Side-chain substitutions in a minibinder for a putative DNA-binding domain-containing protein

The starting design is an 83-residue helical minibinder modelled against a putative DNA-binding domain-containing protein, possibly just one domain of it. Nothing here is measured: every structure and binding effect is computed.

Target sequence: MNLSLGQFQHAFIEALYSRPAPQLSGVTEQAAFAVYRNTVLAGCVDALRANFPSVCTLVGRAWMDETAAVYARQFPPSDPRLICYGATFPDFLEDIQSQHAVPYLADVARLDLHWTEAFSAPYETCLNLVELAGMTPSDLDHGCLPPRASARWYWCETHPVYTLWRCAREQVAWPHDQPWVGEGVLFVGTADGVCHQPLGKGGHAFLKACAAGQSLMQASELARHAETDLDFTEMLGRLMTAQAFRPLAFTGEHHHG

Starting binder sequence: MSSSKPYADMTPRERFDAFFEFLEGSIEDNDGEFDKGQEYAVAAYIGDNPDNAAELLEELKDLVEAGASGEEILDWLRERLAP

Co-folded model of the target and the binder:
């Protein structure tokens, strides 16, 4: 036995994910090891299928399993908790576009990922409506609405990605007369589960600006620039109902962390 | 052999050939049946290639309501959407 315990553990993990481990060739060449390795890979494939159910519906179980196995060999999990496994799976799907010719597949995968991120995020206190209603003009210039850790948003310019994701995830009929236009989505983790709703360009720009720590005035200007004829009050009301924000914060104020 | 060509750089023929091969495999893996997953993919392909998309989506809807097989859908694709 010429390996330290740490060297052996590392080589064994490499071999489990079908990576070269020549220092363990006697072990890795045994038929029993192959069965064990295939079981570990099957666990990764199961996790990817569970984490990307909308992708699985769009491409089918067989294609999903084969593709997930290829991914898992190249990008083994670093965390034994597989609930978040596959953070780069959307990028992988985008890289193989010429093999499937489904240009929105990576975008749908990003929505599946955002759902899981919203689900897994730590709880944070929501903004109080009384606090918002009491804002002054100075608060607009110096205050911001930081998004909650469980809020995730996405905008796709070219495809109705929310409709595609929702239909595939819920396995419902394609909407008759669905326009082929860009869509966005907001996910928010709440005590009652992950909520999701359509998000326009204005709402997306607003959330992005808020996440960057920009003032309410700046974020509102960016939102109106991004969406012609934006009904800002209606947009903000929808985001508030979705529980997207933490309490109001002010410029130069640092949250404890 | 890597196939990293972006979708935007593919010709219409390249897009059709790749999509058709993908869909054919998906149907074969589903025992020749055409179900909701393949329907979403075909609808999206039509939407992404907009010439007469409204007419083609209506034709797809009619084929689905009639219970078209995977082979019937593949034949229709070759006839109606091949460049």

The binder's second helix lies along the site. Its Tyr40 rests against target Thr57, Leu58, Cys167, Ala168 and Val172, hydrogen bonding to the backbone of Cys167 and Val172. Further along, Ala43 meets target Trp174, Ala44 meets Tyr104 and Trp180, and Asp48 hydrogen bonds to His159.

From the first helix, Phe22 touches target Val59 and Trp63, and Asp29 touches Ala62. The third helix sets Lys61 against target His176. In the binder's N-terminal loop, Tyr7 contacts target Gln97, Ala101 and Pro103, while Met10 contacts Ser98. Each candidate makes substitutions in the binder and is compared with the running best, initially this design.

What does Asp48→Pro do in the second helix?

Prediction: Binding is essentially unchanged in the calculation, so the starting design stays. The hydrogen bond to target His159 gives way to proline packing against Trp180. Binder Lys36 gains a hydrogen bond to the target's Gln171 backbone, while Tyr7, Met10 and Tyr40 lose some contact. These gains and losses may cancel.

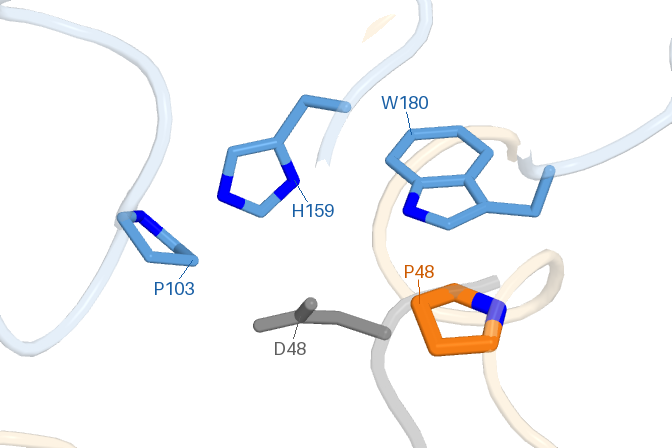
Asp48→Pro near target Pro103, His159 and Trp180, with the old side chain gray, the new one orange and target residues blue. The close-ups each come from a single predicted structure, whose polar contacts are dashed; only those that persist from model to model count as bonds in the text.

How do Asp29→Thr and Ala41→Glu fare together?

Prediction: The candidate comes out behind and is dropped. Asp29 originally touches target Ala62, and Ala41 only grazes Tyr104; the candidate has no reliable pose. A charged glutamate may suit the largely nonpolar surface near position 41 poorly, but either substitution could be responsible.

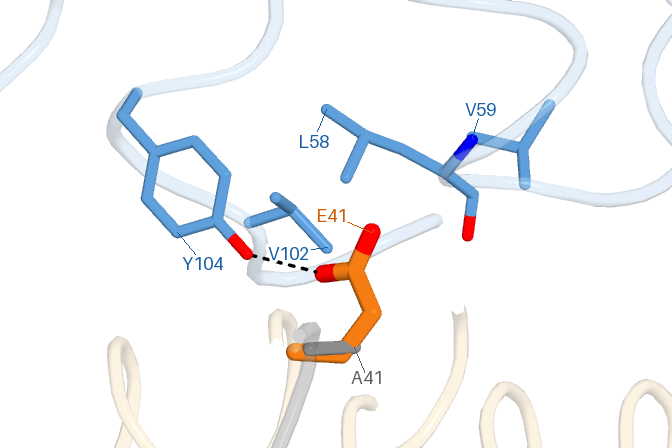
Ala41→Glu with target Leu58, Val59, Val102 and Tyr104.

What about Arg15→Gln in the first helix with Glu58→Arg in the third?

Prediction: The calculation disfavors the pair, which is set aside. Both original residues sit at the margin, Arg15 brushing target Ala101 and Glu58 brushing His176. The model cannot place the candidate with confidence, and such light contacts do not explain why.

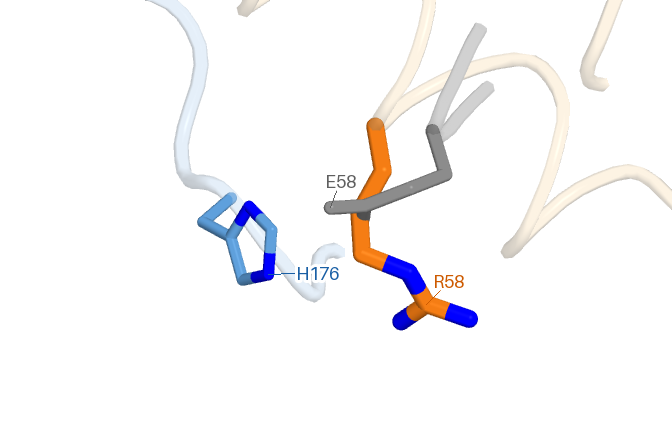
Glu58→Arg beside target His176.

What follows from Pro6→Ala and Tyr7→Leu in the N-terminal loop?

Prediction: Predicted binding is weaker, and the starting design remains. Pro6 hardly reaches target Gln97, but Tyr7 makes a backbone hydrogen bond to it and lies against Gln97, Ala101 and Pro103. No dependable pose emerges afterward. Losing the broad aromatic ring, proline's stiffness or both may unsettle the loop.

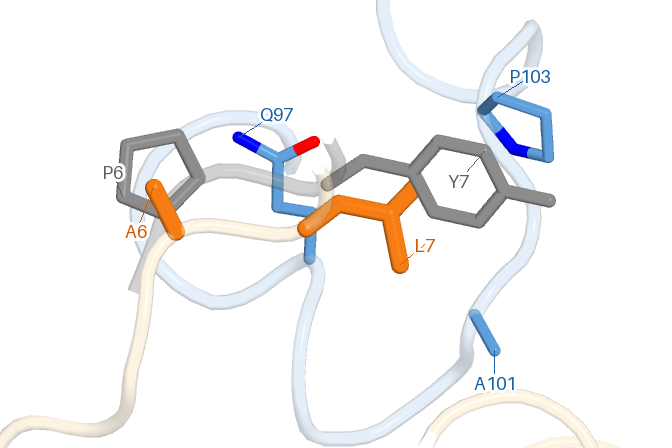
Pro6→Ala and Tyr7→Leu near target Gln97, Ala101 and Pro103.

How does the binder respond to Tyr45→Phe in the second helix and Ala54→Glu in the third?

Prediction: It comes out far ahead, and this candidate becomes the running best. Neither position holds a steady target contact before or after, yet the pose shifts. Binder Lys5 gains a backbone hydrogen bond to target His100 and Phe22 reaches Ala101, while Tyr7 loses its Gln97 hydrogen bond and Ala101 contact, and Met10 leaves Ser98. The effect seems indirect, perhaps through how the binder's helices settle, and neither substitution can be credited alone.

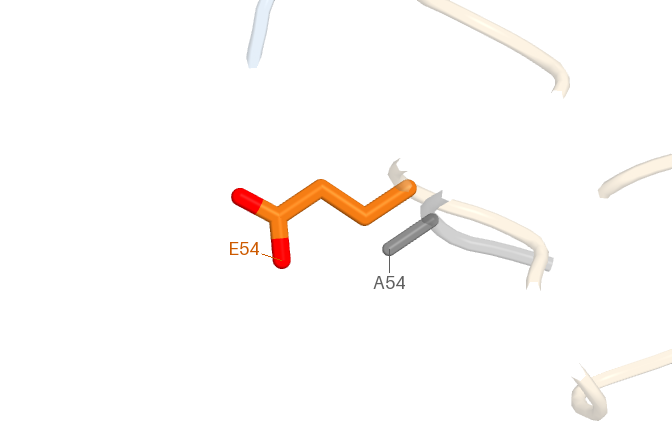
Ala54→Glu, with no target residue close enough to be drawn.

What happens with Asp48→Glu and, in the following loop, Asn52→Asp?

Prediction: Predicted binding is much weaker, so neither is kept. In the running best, Asp48 hydrogen bonds to target His159 and Trp180 and leans on the latter. The longer glutamate touches Pro103 and Trp180 without those bonds, and the new Lys5 and Phe22 contacts disappear. Position 52 stays clear of the target. Glutamate may fit poorly here, though the added charge at 52 could also matter.

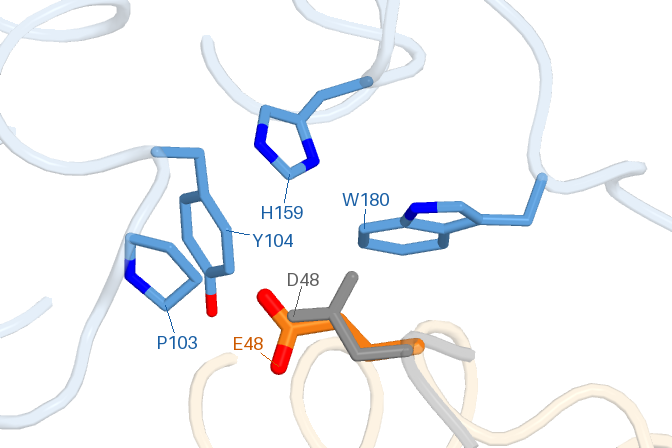
Asp48→Glu among target Pro103, Tyr104, His159 and Trp180.

What is the effect of Tyr40→Glu in the second helix?

Prediction: This candidate falls behind and is discarded. Glutamate keeps contact with target Leu58, reaches Leu164 and Trp174, and hydrogen bonds to the Ala168 backbone. It gives up tyrosine's packing on Thr57, Cys167 and Ala168 and its bonds to Cys167 and Val172. Binder Asp48 also loses its bond to target Trp180. A flexible, charged side chain probably fills this mostly nonpolar pocket less well than a ring tipped with a hydroxyl.

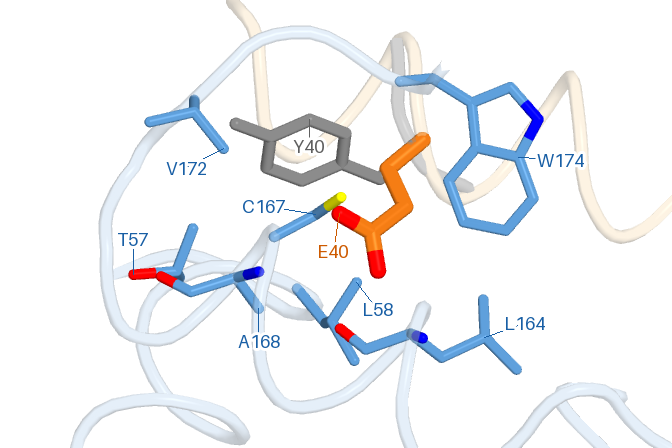
Tyr40→Glu with target Thr57, Leu58, Leu164, Cys167, Ala168, Val172 and Trp174.

How does Met10→Ser in the N-terminal loop combine with Gly47→Val in the second helix?

Prediction: The pair is strongly disfavored by the calculation and goes no further. Met10 now lies against target His100, and Gly47 just skims Trp180; with both replaced, the pose is uncertain. Serine may be too short to reach the histidine, or branched valine may crowd the tryptophan.

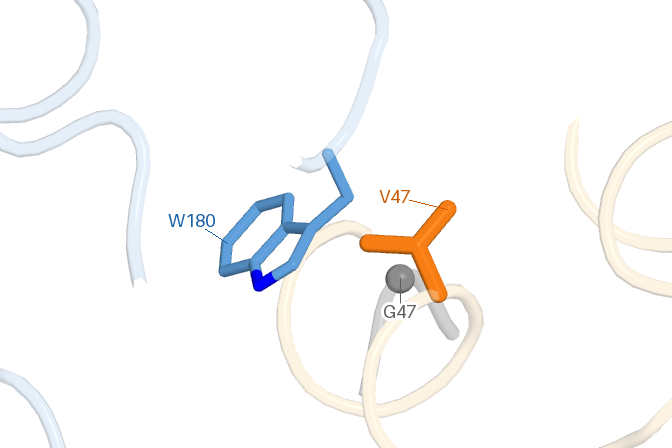
Gly47→Val next to target Trp180.

What does Glu39→Arg do in the second helix?

Prediction: It lands far behind, leaving the running best in place. Glu39 has no lasting target contact, yet the arginine version yields no trustworthy pose. Contacts do not account for this, although reversing a charge might disturb the binder itself or its attraction to the target.

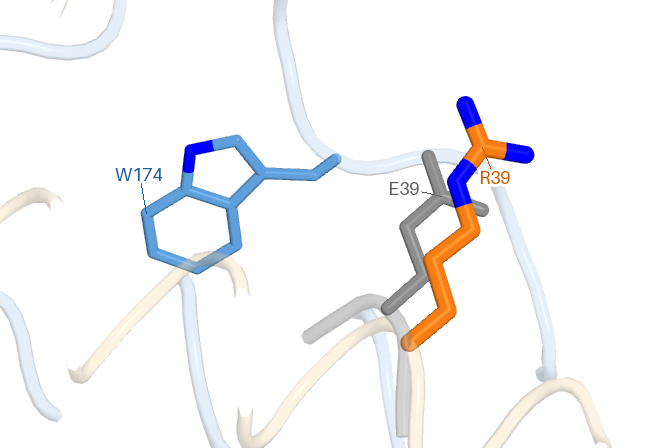
Glu39→Arg near target Trp174.

How do Tyr40→Asp and Asp48→Leu fare together?

Prediction: Computed binding weakens greatly, and both are rejected. Tyr40's ring and backbone-directed hydrogen bonds give way to a short acid, while leucine cannot reproduce Asp48's bonds to target His159 and Trp180. No convincing pose results. The earlier glutamate at 40 suggests that losing tyrosine contributes, but the shares cannot be separated.

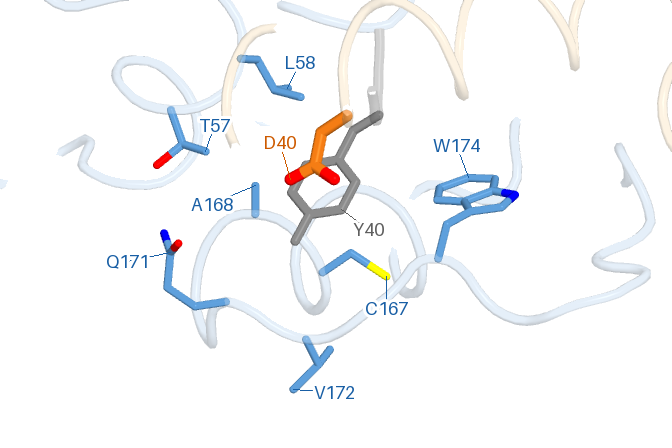
Tyr40→Asp with target Thr57, Leu58, Cys167, Ala168, Gln171, Val172 and Trp174.

What about Ala41→Leu in the second helix?

Prediction: Predicted binding is much stronger, and Leu41 joins the running best. Alanine only grazes target Leu58 and Tyr104, whereas leucine nestles against Leu58 and Val102. The larger nonpolar side chain likely fills space that alanine leaves open, shielding greasy surface from water.

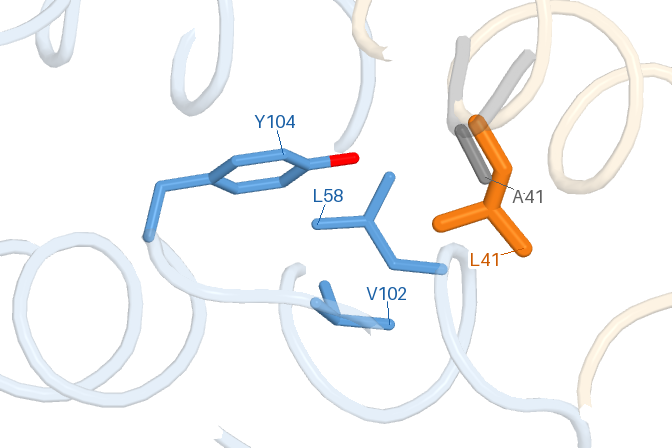
Ala41→Leu beside target Leu58, Val102 and Tyr104.

What comes of Glu58→Leu in the third helix?

Prediction: The calculation shows no real difference, so Glu58 stays. Leucine makes fuller contact with target His176 than glutamate does, binder Ala18 reaches target Ala101, and Tyr40 picks up Val172. Added contacts evidently need not improve a design.

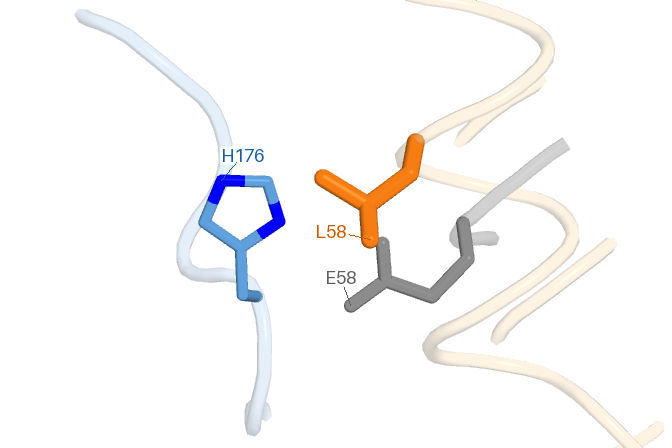
Glu58→Leu beside target His176.

How does Leu41→Ile compare?

Prediction: The two come out about level, and leucine is retained. Isoleucine still touches target Leu58 but loses Val102. This suggests that nonpolar bulk against Leu58 matters more than the exact branching.

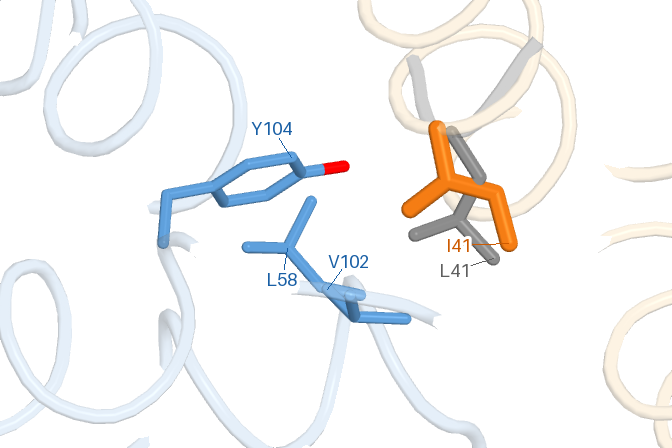
Leu41→Ile with target Leu58, Val102 and Tyr104.

What happens with Pro6→Ser in the N-terminal loop and Lys61→Phe in the third helix?

Prediction: The calculation favors this candidate, making it the running best. By now Lys61 only brushes target His176, while phenylalanine lies against both His176 and Trp174. Binder Tyr40 also gains contact with target Gln171. Position 6 has no steady contact either way. Packing among the aromatic rings is a plausible cause, though serine's part is not isolated.

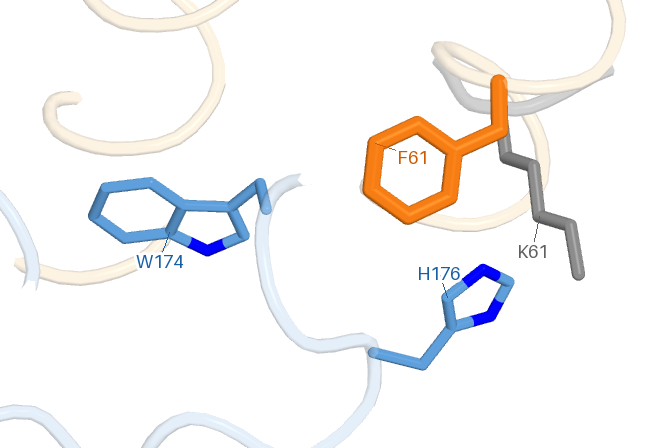
Lys61→Phe with target Trp174 and His176.

What do Leu41→Pro and Asp48→Glu do together?

Prediction: The candidate trails by a wide margin and is not adopted. Leu41 had been packing against target Leu58 and Val102, and Asp48 bonding to Trp180; afterward the model finds no secure pose. Proline may distort the helix while removing bulk, and glutamate at 48 also appeared in an earlier disfavored pair.

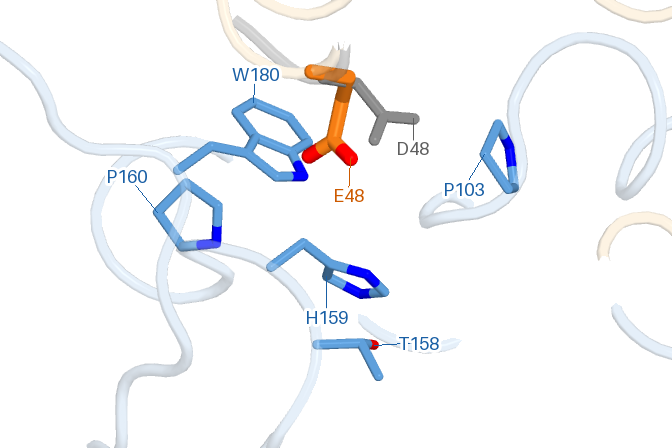
Asp48→Glu, with the variant laid onto the earlier design's pose, near target Pro103, Thr158, His159, Pro160 and Trp180.

The best design overall carries Pro6→Ser, Ala41→Leu, Tyr45→Phe, Ala54→Glu and Lys61→Phe. It comes out far ahead of the start in the prediction, with a confidently modelled interface.

Final binder sequence: MSSSKSYADMTPRERFDAFFEFLEGSIEDNDGEFDKGQEYLVAAFIGDNPDNAEELLEELFDLVEAGASGEEILDWLRERLAP

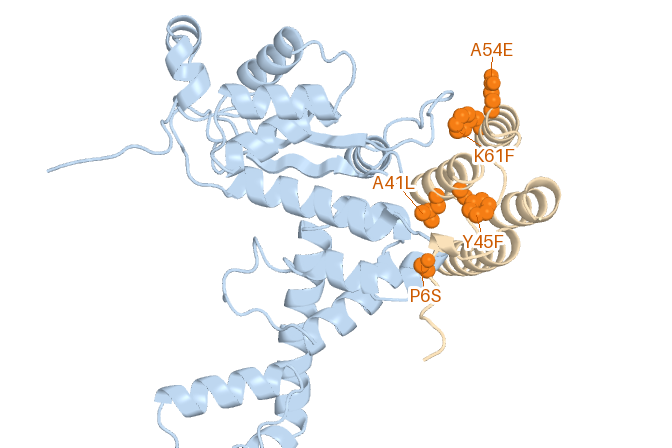
The whole final complex, with the target pale blue, the binder pale orange and side chains that differ from the start as orange spheres.

The predictions favor a binder anchored by its second helix. They prefer tyrosine at 40, packing between target Leu58 and the Cys167 to Val172 stretch while hydrogen bonding to its backbone, and leucine or isoleucine at 41 against Leu58. Aspartate at 48 bonds to target Trp180, although proline is tolerated there in the starting design. Ala43 and Ala44, never varied, lie against the target's aromatic residues.

Around this core, the favored design sets Phe61 against target Trp174 and His176, Phe22 against Val59, Trp63, Ala101 and Val102, and Lys5, Tyr7, Met10 and Ala18 around His100. It also keeps Phe45 and Glu54, favored as a pair without steady target contact.

The calculations argue against glutamate at 40 and arginine at 39. Aspartate at 40, glutamate or proline at 41, glutamate or leucine at 48, valine at 47, and smaller side chains at 7 or 10 are also suspect, though each appears only in disfavored pairs.